# Mutations in a nanobody designed against the UPF0235 protein SBA1_100048

The surface that the nanobody covered on the bacterial UPF0235 protein SBA1_100048 was a patch of loops bordered by helix and strand, mixing small hydrophobic side chains with exposed backbone. All structures and outcomes here were computed rather than measured, so the effects on binding may be mistaken.

Target sequence: MALIRETAEGVTFPVRVHPRARKNAVTGALGDALKVSLTAPPLEGRANQACIEFFAQLLRVPRSSVTIASGQTSRNKVLCVAGVTAQYVRDRLQA

Starting nanobody sequence: EVQLVESGGGVVQPGGSLRLSCVASRIIVRLRYTAWYRQTPGNQRDWLATIPDDGEKLYADSVKGRFTVSRDNAKNTVYLQMNSLRPEDTALYYCRDLYDNYWGQGTLVTVSS

Backbone model:
Amino acid sequence: MALIRETAEGVTFPVRVHPRARKNAVTGALGDALKVSLTAPPLEGRANQACIEFFAQLLRVPRSSVTIASGQTSRNKVLCVAGVTAQYVRDRLQA
Amino acid sequence: EVQLVESGGGVVQPGGSLRLSCVASRIIVRLRYTAWYRQTPGNQRDWLATIPDDGEKLYADSVKGRFTVSRDNAKNTVYLQMNSLRPEDTALYYCRDLYDNYWGQGTLVTVSS
């Protein structure tokens, strides 16, 4: 179960990214983080954009409202989603 | 360069109401996924409400039940209806287009006796 927090910038949650996967998917949990597979290669620009696009689609929010709050160069990232509540994010991640 | 333009701010007594409006400076910009924020000096902008393209409106706990966001597609205008205003609602209010990340310059709301 991912640790979801409200901050001034938006709702944040940690993810653990596995690049070069066969498909884009949430594959489980790792501690407080969501495990996420992405087909994109591990080059930070490509994997980061794929991660943003994947979660924008999953959460049904505009791409520009999703940012990487930390971990731009790491498999361990914190995503931030503007303009939503923590409950909205929790509902979409558990559905 | 696209900017959003807020209007409707002013001075109101506690318990009063105001309706804020948000329009785009360029007619071709459609306000289809819009959020409202407010800011007091020295602080970050606080998210208040979001009206999505299609779907459920979302509100921060601090304004839920008092503020209502709405859209008039014919006028390409987004509104924030603010009821039961309190002195702590005094702030500069901004709208933001979440599709293209456009912001307004803000409209000042002062709640004071």

Numbering was sequential along each chain, without an antibody scheme. Initially, nanobody Tyr33 (CDR1) and Tyr99 (CDR3) lay against target Pro62, while the backbones of Leu98 and Tyr99 hydrogen-bonded to target Ser64. In CDR2, Thr50 bonded to the target's Gly83 backbone and Leu58 rested on its Val84 and Tyr88. Framework Trp47 covered target Gly83 to Thr85, and Gln44 met target Ala8 and Glu9. Each round mutated the parent, the best nanobody so far, and was compared with it.

(1) Threonine 50 to phenylalanine and arginine 96 to leucine sharply lowered predicted affinity. No binding mode could be assigned reliably. Phenylalanine lacked the hydroxyl with which Thr50 could bond to target Gly83, and leucine removed a CDR3 charge that had grazed target Ser64 and Ala82. Either change might have been responsible.

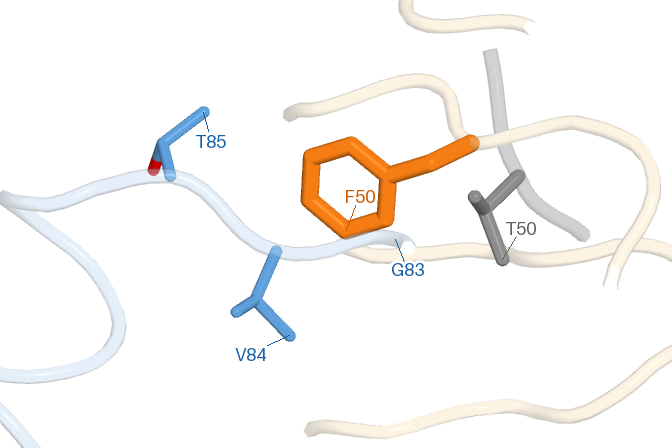
Threonine 50 to phenylalanine beside target Gly83, Val84 and Thr85, with the old side chain gray, the new one orange and target residues blue. Dashes in these pictures mark polar contacts in a single prediction; a bond that most other predictions lack is treated as absent in the text.

(2) With tyrosine 59 to glutamate and tyrosine 99 to glycine, predicted affinity fell. Gly99 kept the backbone bond to target Ser64 but lost the ring's contact with Pro62, and Glu59 in CDR2 gave up a marginal contact with target Thr85. A new bond from nanobody Tyr37 to the target's Glu9 backbone apparently did not compensate.

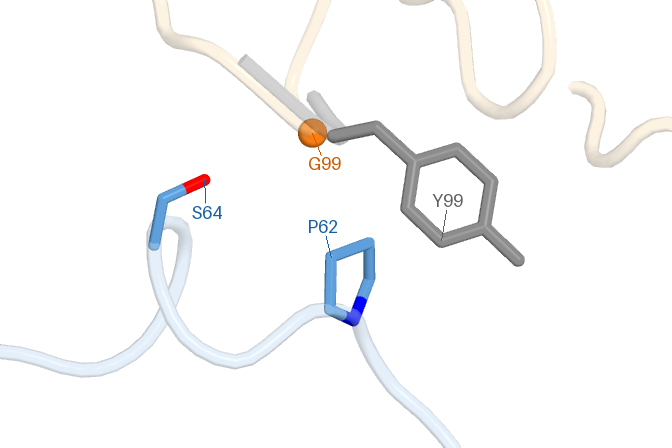
Tyrosine 99 to glycine near target Pro62 and Ser64.

(3) Leucine 58 to alanine and aspartate 100 to valine produced a steep fall in predicted affinity. The nanobody's placement became uncertain. Alanine was probably too short to replace leucine against target Val84 and Tyr88, whereas Asp100 in CDR3 had only brushed target Ser64.

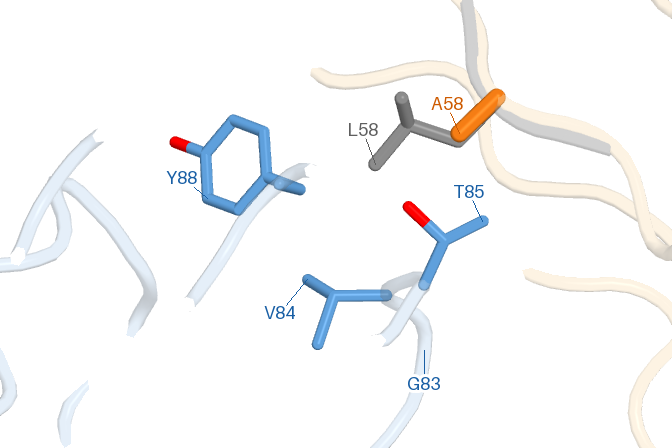
Leucine 58 to alanine, overlaid on the parent's pose, with target Val84 and Tyr88.

(4) After threonine 34 to isoleucine and proline 52 to phenylalanine, predicted affinity dropped far below the parent's. The modelled complex was unreliable. Neither Thr34 (CDR1) nor Pro52 (CDR2) had touched the target consistently, so lost contacts did not explain the result.

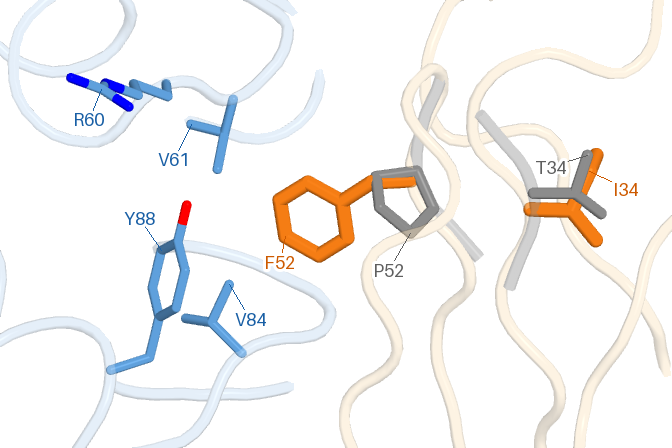
Proline 52 to phenylalanine and threonine 34 to isoleucine, with target Arg60, Val61, Val84 and Tyr88.

(5) Leucine 58 to glycine and leucine 98 to tyrosine greatly reduced predicted affinity. No dependable pose emerged. Glycine removed the side chain that had covered target Val84 and Tyr88, and a bulky Tyr98 might have disturbed the backbone bond to target Ser64.

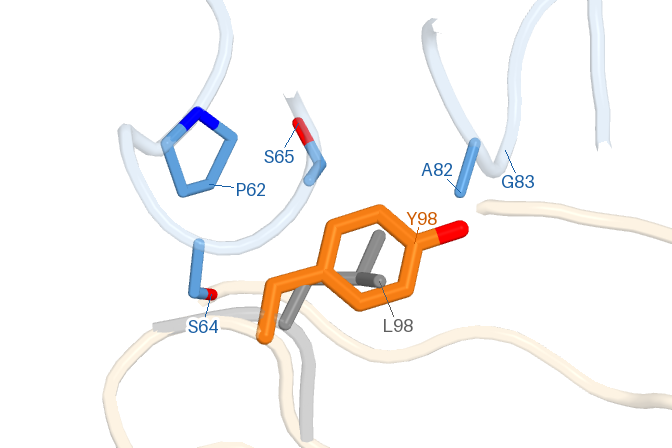
Leucine 98 to tyrosine, overlaid on the parent's pose, near target Pro62, Ser64 and Ser65.

(6) When tyrosine 59 to glutamate was paired with asparagine 101 to histidine, predicted affinity fell steeply. The pose was unresolved, although the original residues had only skimmed target Thr85 and Ser64, respectively. Because Glu59 had allowed a defined complex in round 2, suspicion fell on His101 in CDR3, or on the combination.

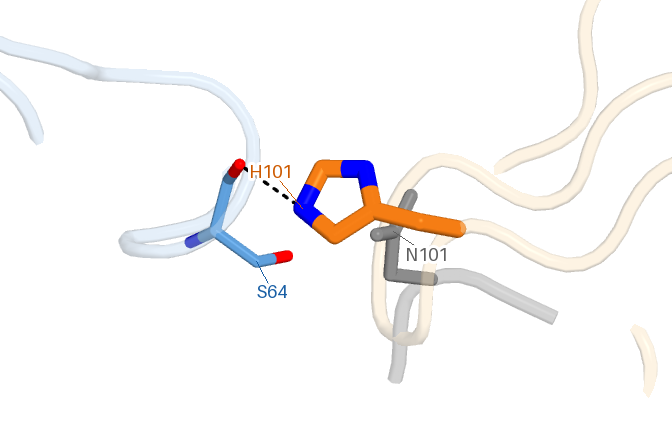
Asparagine 101 to histidine beside target Ser64.

(7) Leucine 58 to alanine and arginine 96 to lysine caused a large fall in predicted affinity. The binding mode was again uncertain. Lysine conserved the charge near target Ser64 and Ala82, making the lost hydrophobic contact with target Val84 and Tyr88 the likelier cause.

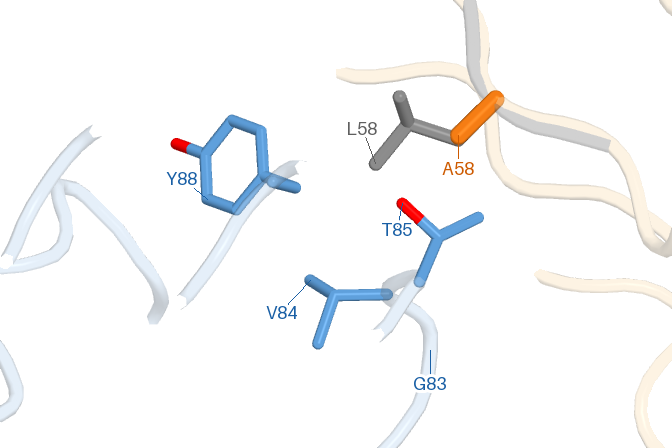
Leucine 58 to alanine, superimposed on the parent's pose, beside target Gly83, Val84, Thr85 and Tyr88.

(8) With arginine 96 to phenylalanine and asparagine 101 to aspartate, predicted affinity dropped sharply. The nanobody could not be placed reliably. Both original residues had made only glancing contacts around target Ser64, so the cause may have been an altered CDR3 shape or charge.

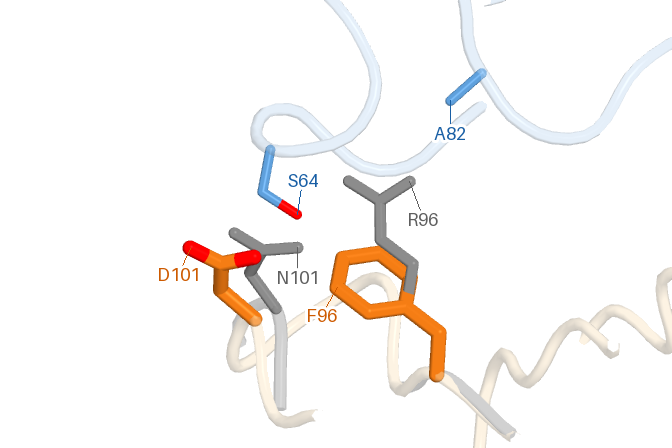
Arginine 96 to phenylalanine and asparagine 101 to aspartate, overlaid on the parent's pose, with target Ser64 and Ala82.

(9) Tyrosine 33 to asparagine and threonine 50 to aspartate left predicted affinity much lower. No convincing complex formed. Asparagine withdrew a ring from target Pro62, while aspartate, normally unable to donate a hydrogen bond, was probably a poor partner for the target's Gly83 backbone.

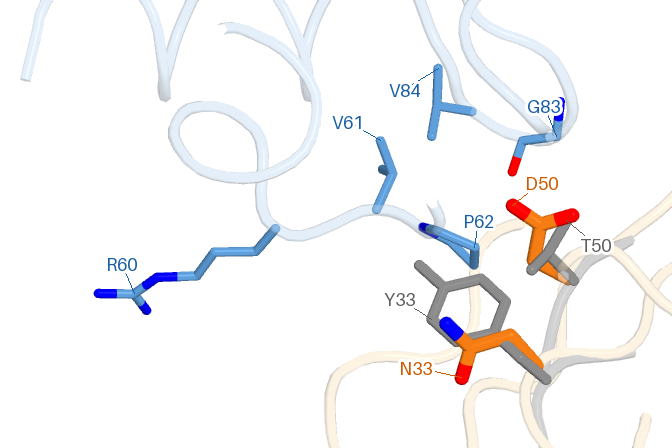
Threonine 50 to aspartate and tyrosine 33 to asparagine, overlaid on the parent's pose, with target Pro62 and Gly83.

(10) Following leucine 58 to threonine and arginine 96 to phenylalanine, predicted affinity fell heavily. The pose was indeterminate. Shorter and more polar than leucine, threonine seemed ill suited to target Val84 and Tyr88, but Phe96 had also accompanied the fall in round 8.

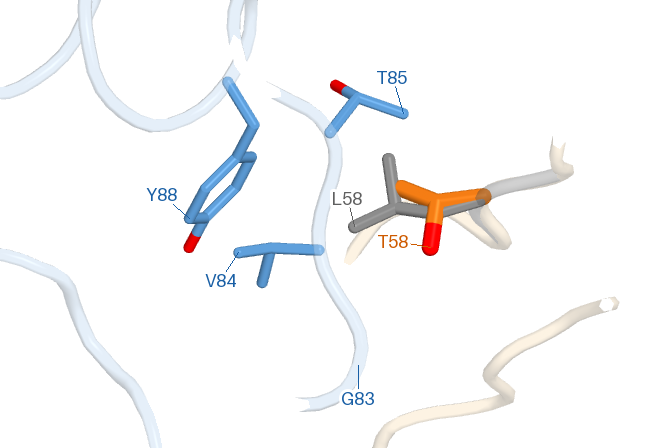
Leucine 58 to threonine, overlaid on the parent's pose, with target Val84 and Tyr88.

(11) Leucine 58 to arginine and tyrosine 99 to asparagine lowered predicted affinity. Arginine's long chain still lay against target Val84 and Tyr88 and added a bond to the Gly83 backbone. Nanobody Tyr37 gained contact with target Glu9, and Arg96 formed a salt bridge to it. Asn99 kept the bond to target Ser64 but left Pro62, a loss that may have outweighed these gains.

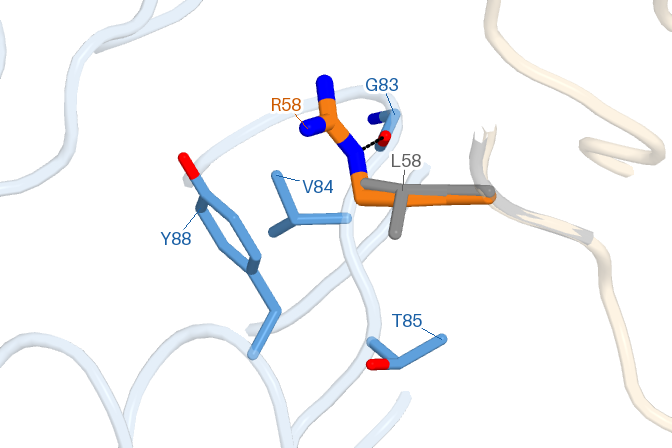
Leucine 58 to arginine beside target Gly83, Val84 and Tyr88.

(12) With tyrosine 33 to isoleucine and leucine 58 to methionine, predicted affinity declined. Ile33 still touched target Pro62, and Met58 reached target Thr85 as well as Val84 and Tyr88. The contacts offered no explanation, though a ring might have suited the proline better.

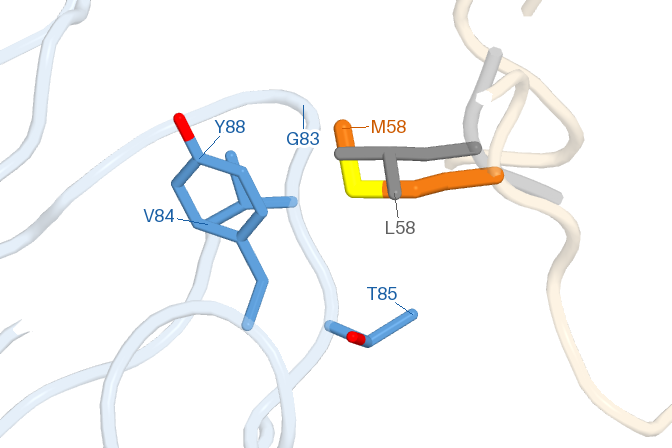
Leucine 58 to methionine with target Val84, Thr85 and Tyr88.

(13) Tyrosine 33 to phenylalanine and glutamate 56 to isoleucine left predicted affinity essentially unchanged, and the parent was retained. Phe33 met target Val61 as well as Pro62, suggesting that the hydroxyl was dispensable. Position 56 in CDR2 still made no consistent contact, while nanobody Tyr37 and Arg96 engaged target Glu9 without net benefit.

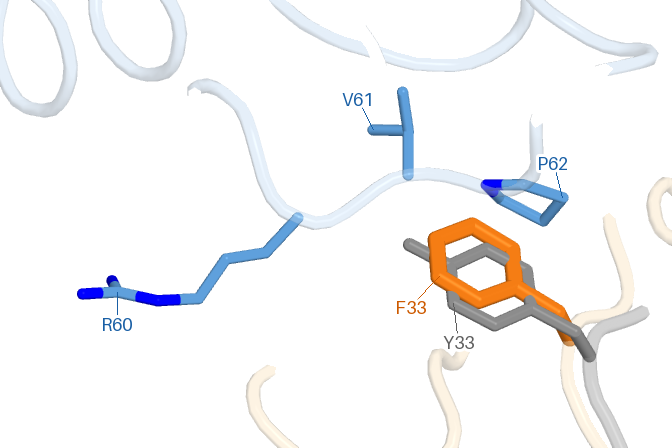
Tyrosine 33 to phenylalanine beside target Val61 and Pro62.

(14) Tyrosine 33 to asparagine with threonine 34 to isoleucine drove predicted affinity far down. No trustworthy pose remained. Removing the ring from target Pro62 was a plausible cause, but each mutation had already appeared in a sharply poorer pair.

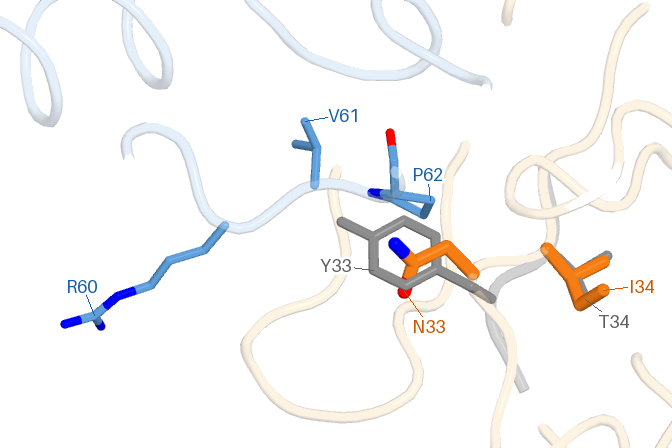
Tyrosine 33 to asparagine and threonine 34 to isoleucine, overlaid on the parent's pose, near target Arg60, Val61 and Pro62.

(15) After leucine 58 to tryptophan and leucine 98 to threonine, predicted affinity fell sharply. The nanobody's position was uncertain. Tryptophan may have been too bulky beside target Val84 and Tyr88, and β-branched Thr98 could have shifted the backbone that bonded to target Ser64.

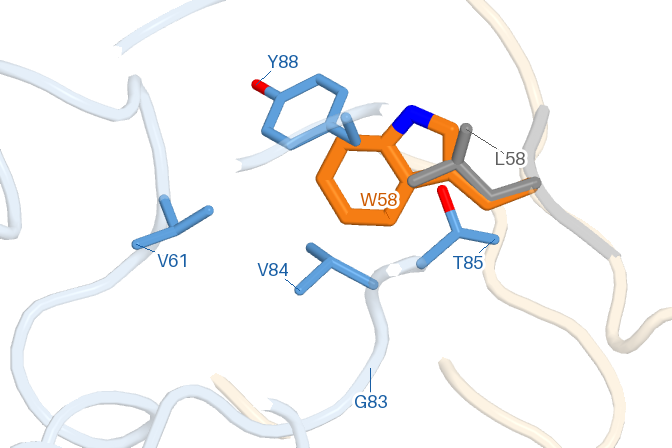
Leucine 58 to tryptophan, overlaid on the parent's pose, with target Val61, Val84 and Tyr88.

(16) Proline 52 to lysine and tyrosine 99 to aspartate raised predicted affinity, and this variant became the parent. Unlike proline, Lys52 reached the target, lying along Tyr88 and hydrogen-bonding to it and to the Arg60 backbone. It approached the like-charged target Arg92, perhaps offset by a new salt bridge from nanobody Glu56 to that arginine. Asp99 kept the bond to target Ser64 but lost Pro62, while nanobody Tyr33 gained target Val61. Lysine's contacts seemed the likelier source of the rise, though neither mutation was tested alone.

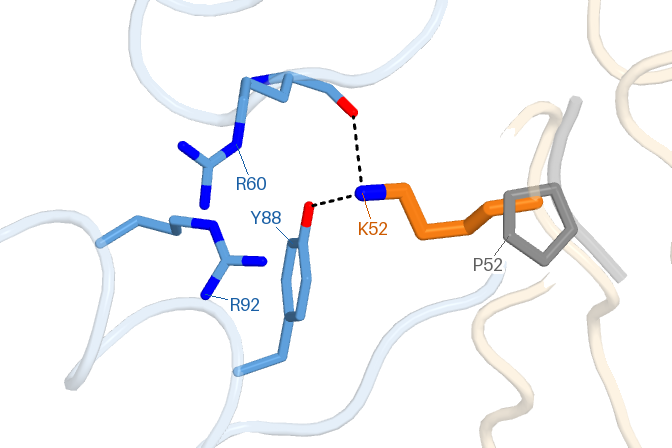
Proline 52 to lysine with target Arg60, Tyr88 and Arg92.

(17) Leucine 58 to threonine and tyrosine 59 to leucine brought predicted affinity far below the new parent's. No reliable binding mode was found. Tyr59 had been peripheral, near target Thr85, so the shortened side chain facing target Val84 and Tyr88 was again the more probable cause.

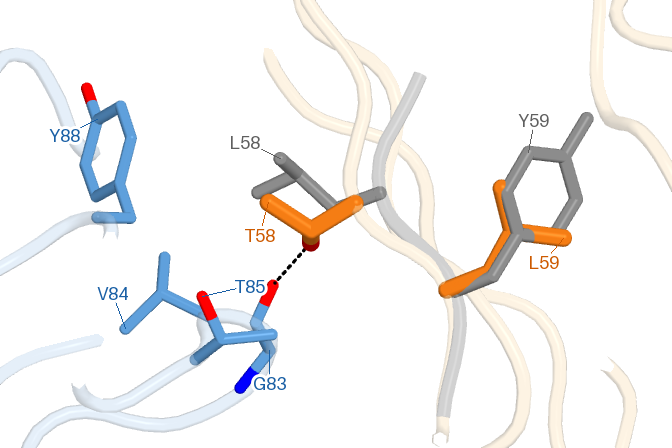
Leucine 58 to threonine and tyrosine 59 to leucine near target Val84, Thr85 and Tyr88.

(18) With isoleucine 28 to aspartate and tyrosine 33 to histidine, predicted affinity rose, and both mutations were kept. His33 held a smaller ring against target Pro62 but no longer touched Val61. Nanobody Asp99 now also met target Pro62, and Glu56 settled against target Tyr88, hinting at a closer fit. Position 28 in CDR1 made no consistent contact before or after, and the two mutations' contributions could not be separated.

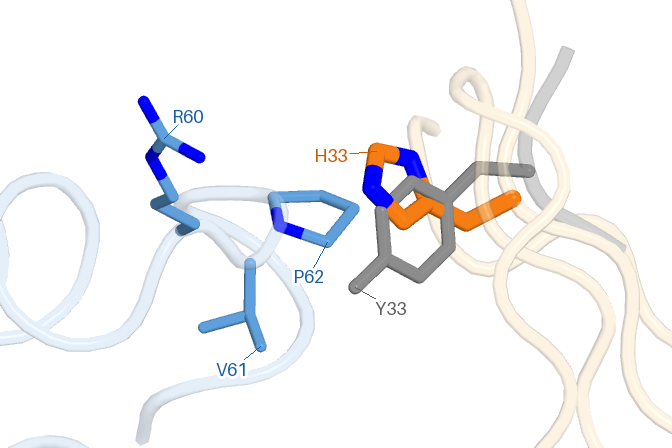
Tyrosine 33 to histidine beside target Arg60, Val61 and Pro62.

The round 18 design, carrying Asp28, His33, Lys52 and Asp99, was the best overall, with a confidently modelled interface and predicted affinity far above the starting design's.

Final nanobody sequence: EVQLVESGGGVVQPGGSLRLSCVASRIDVRLRHTAWYRQTPGNQRDWLATIKDDGEKLYADSVKGRFTVSRDNAKNTVYLQMNSLRPEDTALYYCRDLDDNYWGQGTLVTVSS

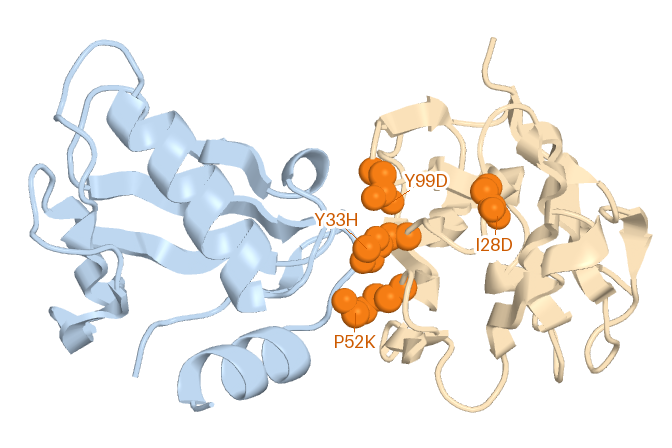
The final complex, with the target pale blue, the nanobody pale orange and side chains differing from the start as orange spheres.

The predictions favored leucine at nanobody position 58 against target Val84 and Tyr88, a ring at 33 against target Pro62, and threonine at 50 bonding to the target's Gly83 backbone. They also favored a long hydrogen-bond donor, lysine, at 52, reaching target Arg60 and Tyr88, with Glu56 alongside. Nanobody Trp47, never varied, covered target Glu9 and Gly83 to Thr85. Leu98 and position 99 held target Ser64 through their backbones, and aspartate served at 99 when accompanied by Lys52.

Although every mutation was tested in a pair, the predictions argued against replacing Leu58, especially with small residues or tryptophan, against removing the ring at 33, and against altering Thr34, Thr50, Arg96, Leu98 or Asn101. Extra contacts with target Glu9 did not by themselves signal higher predicted affinity.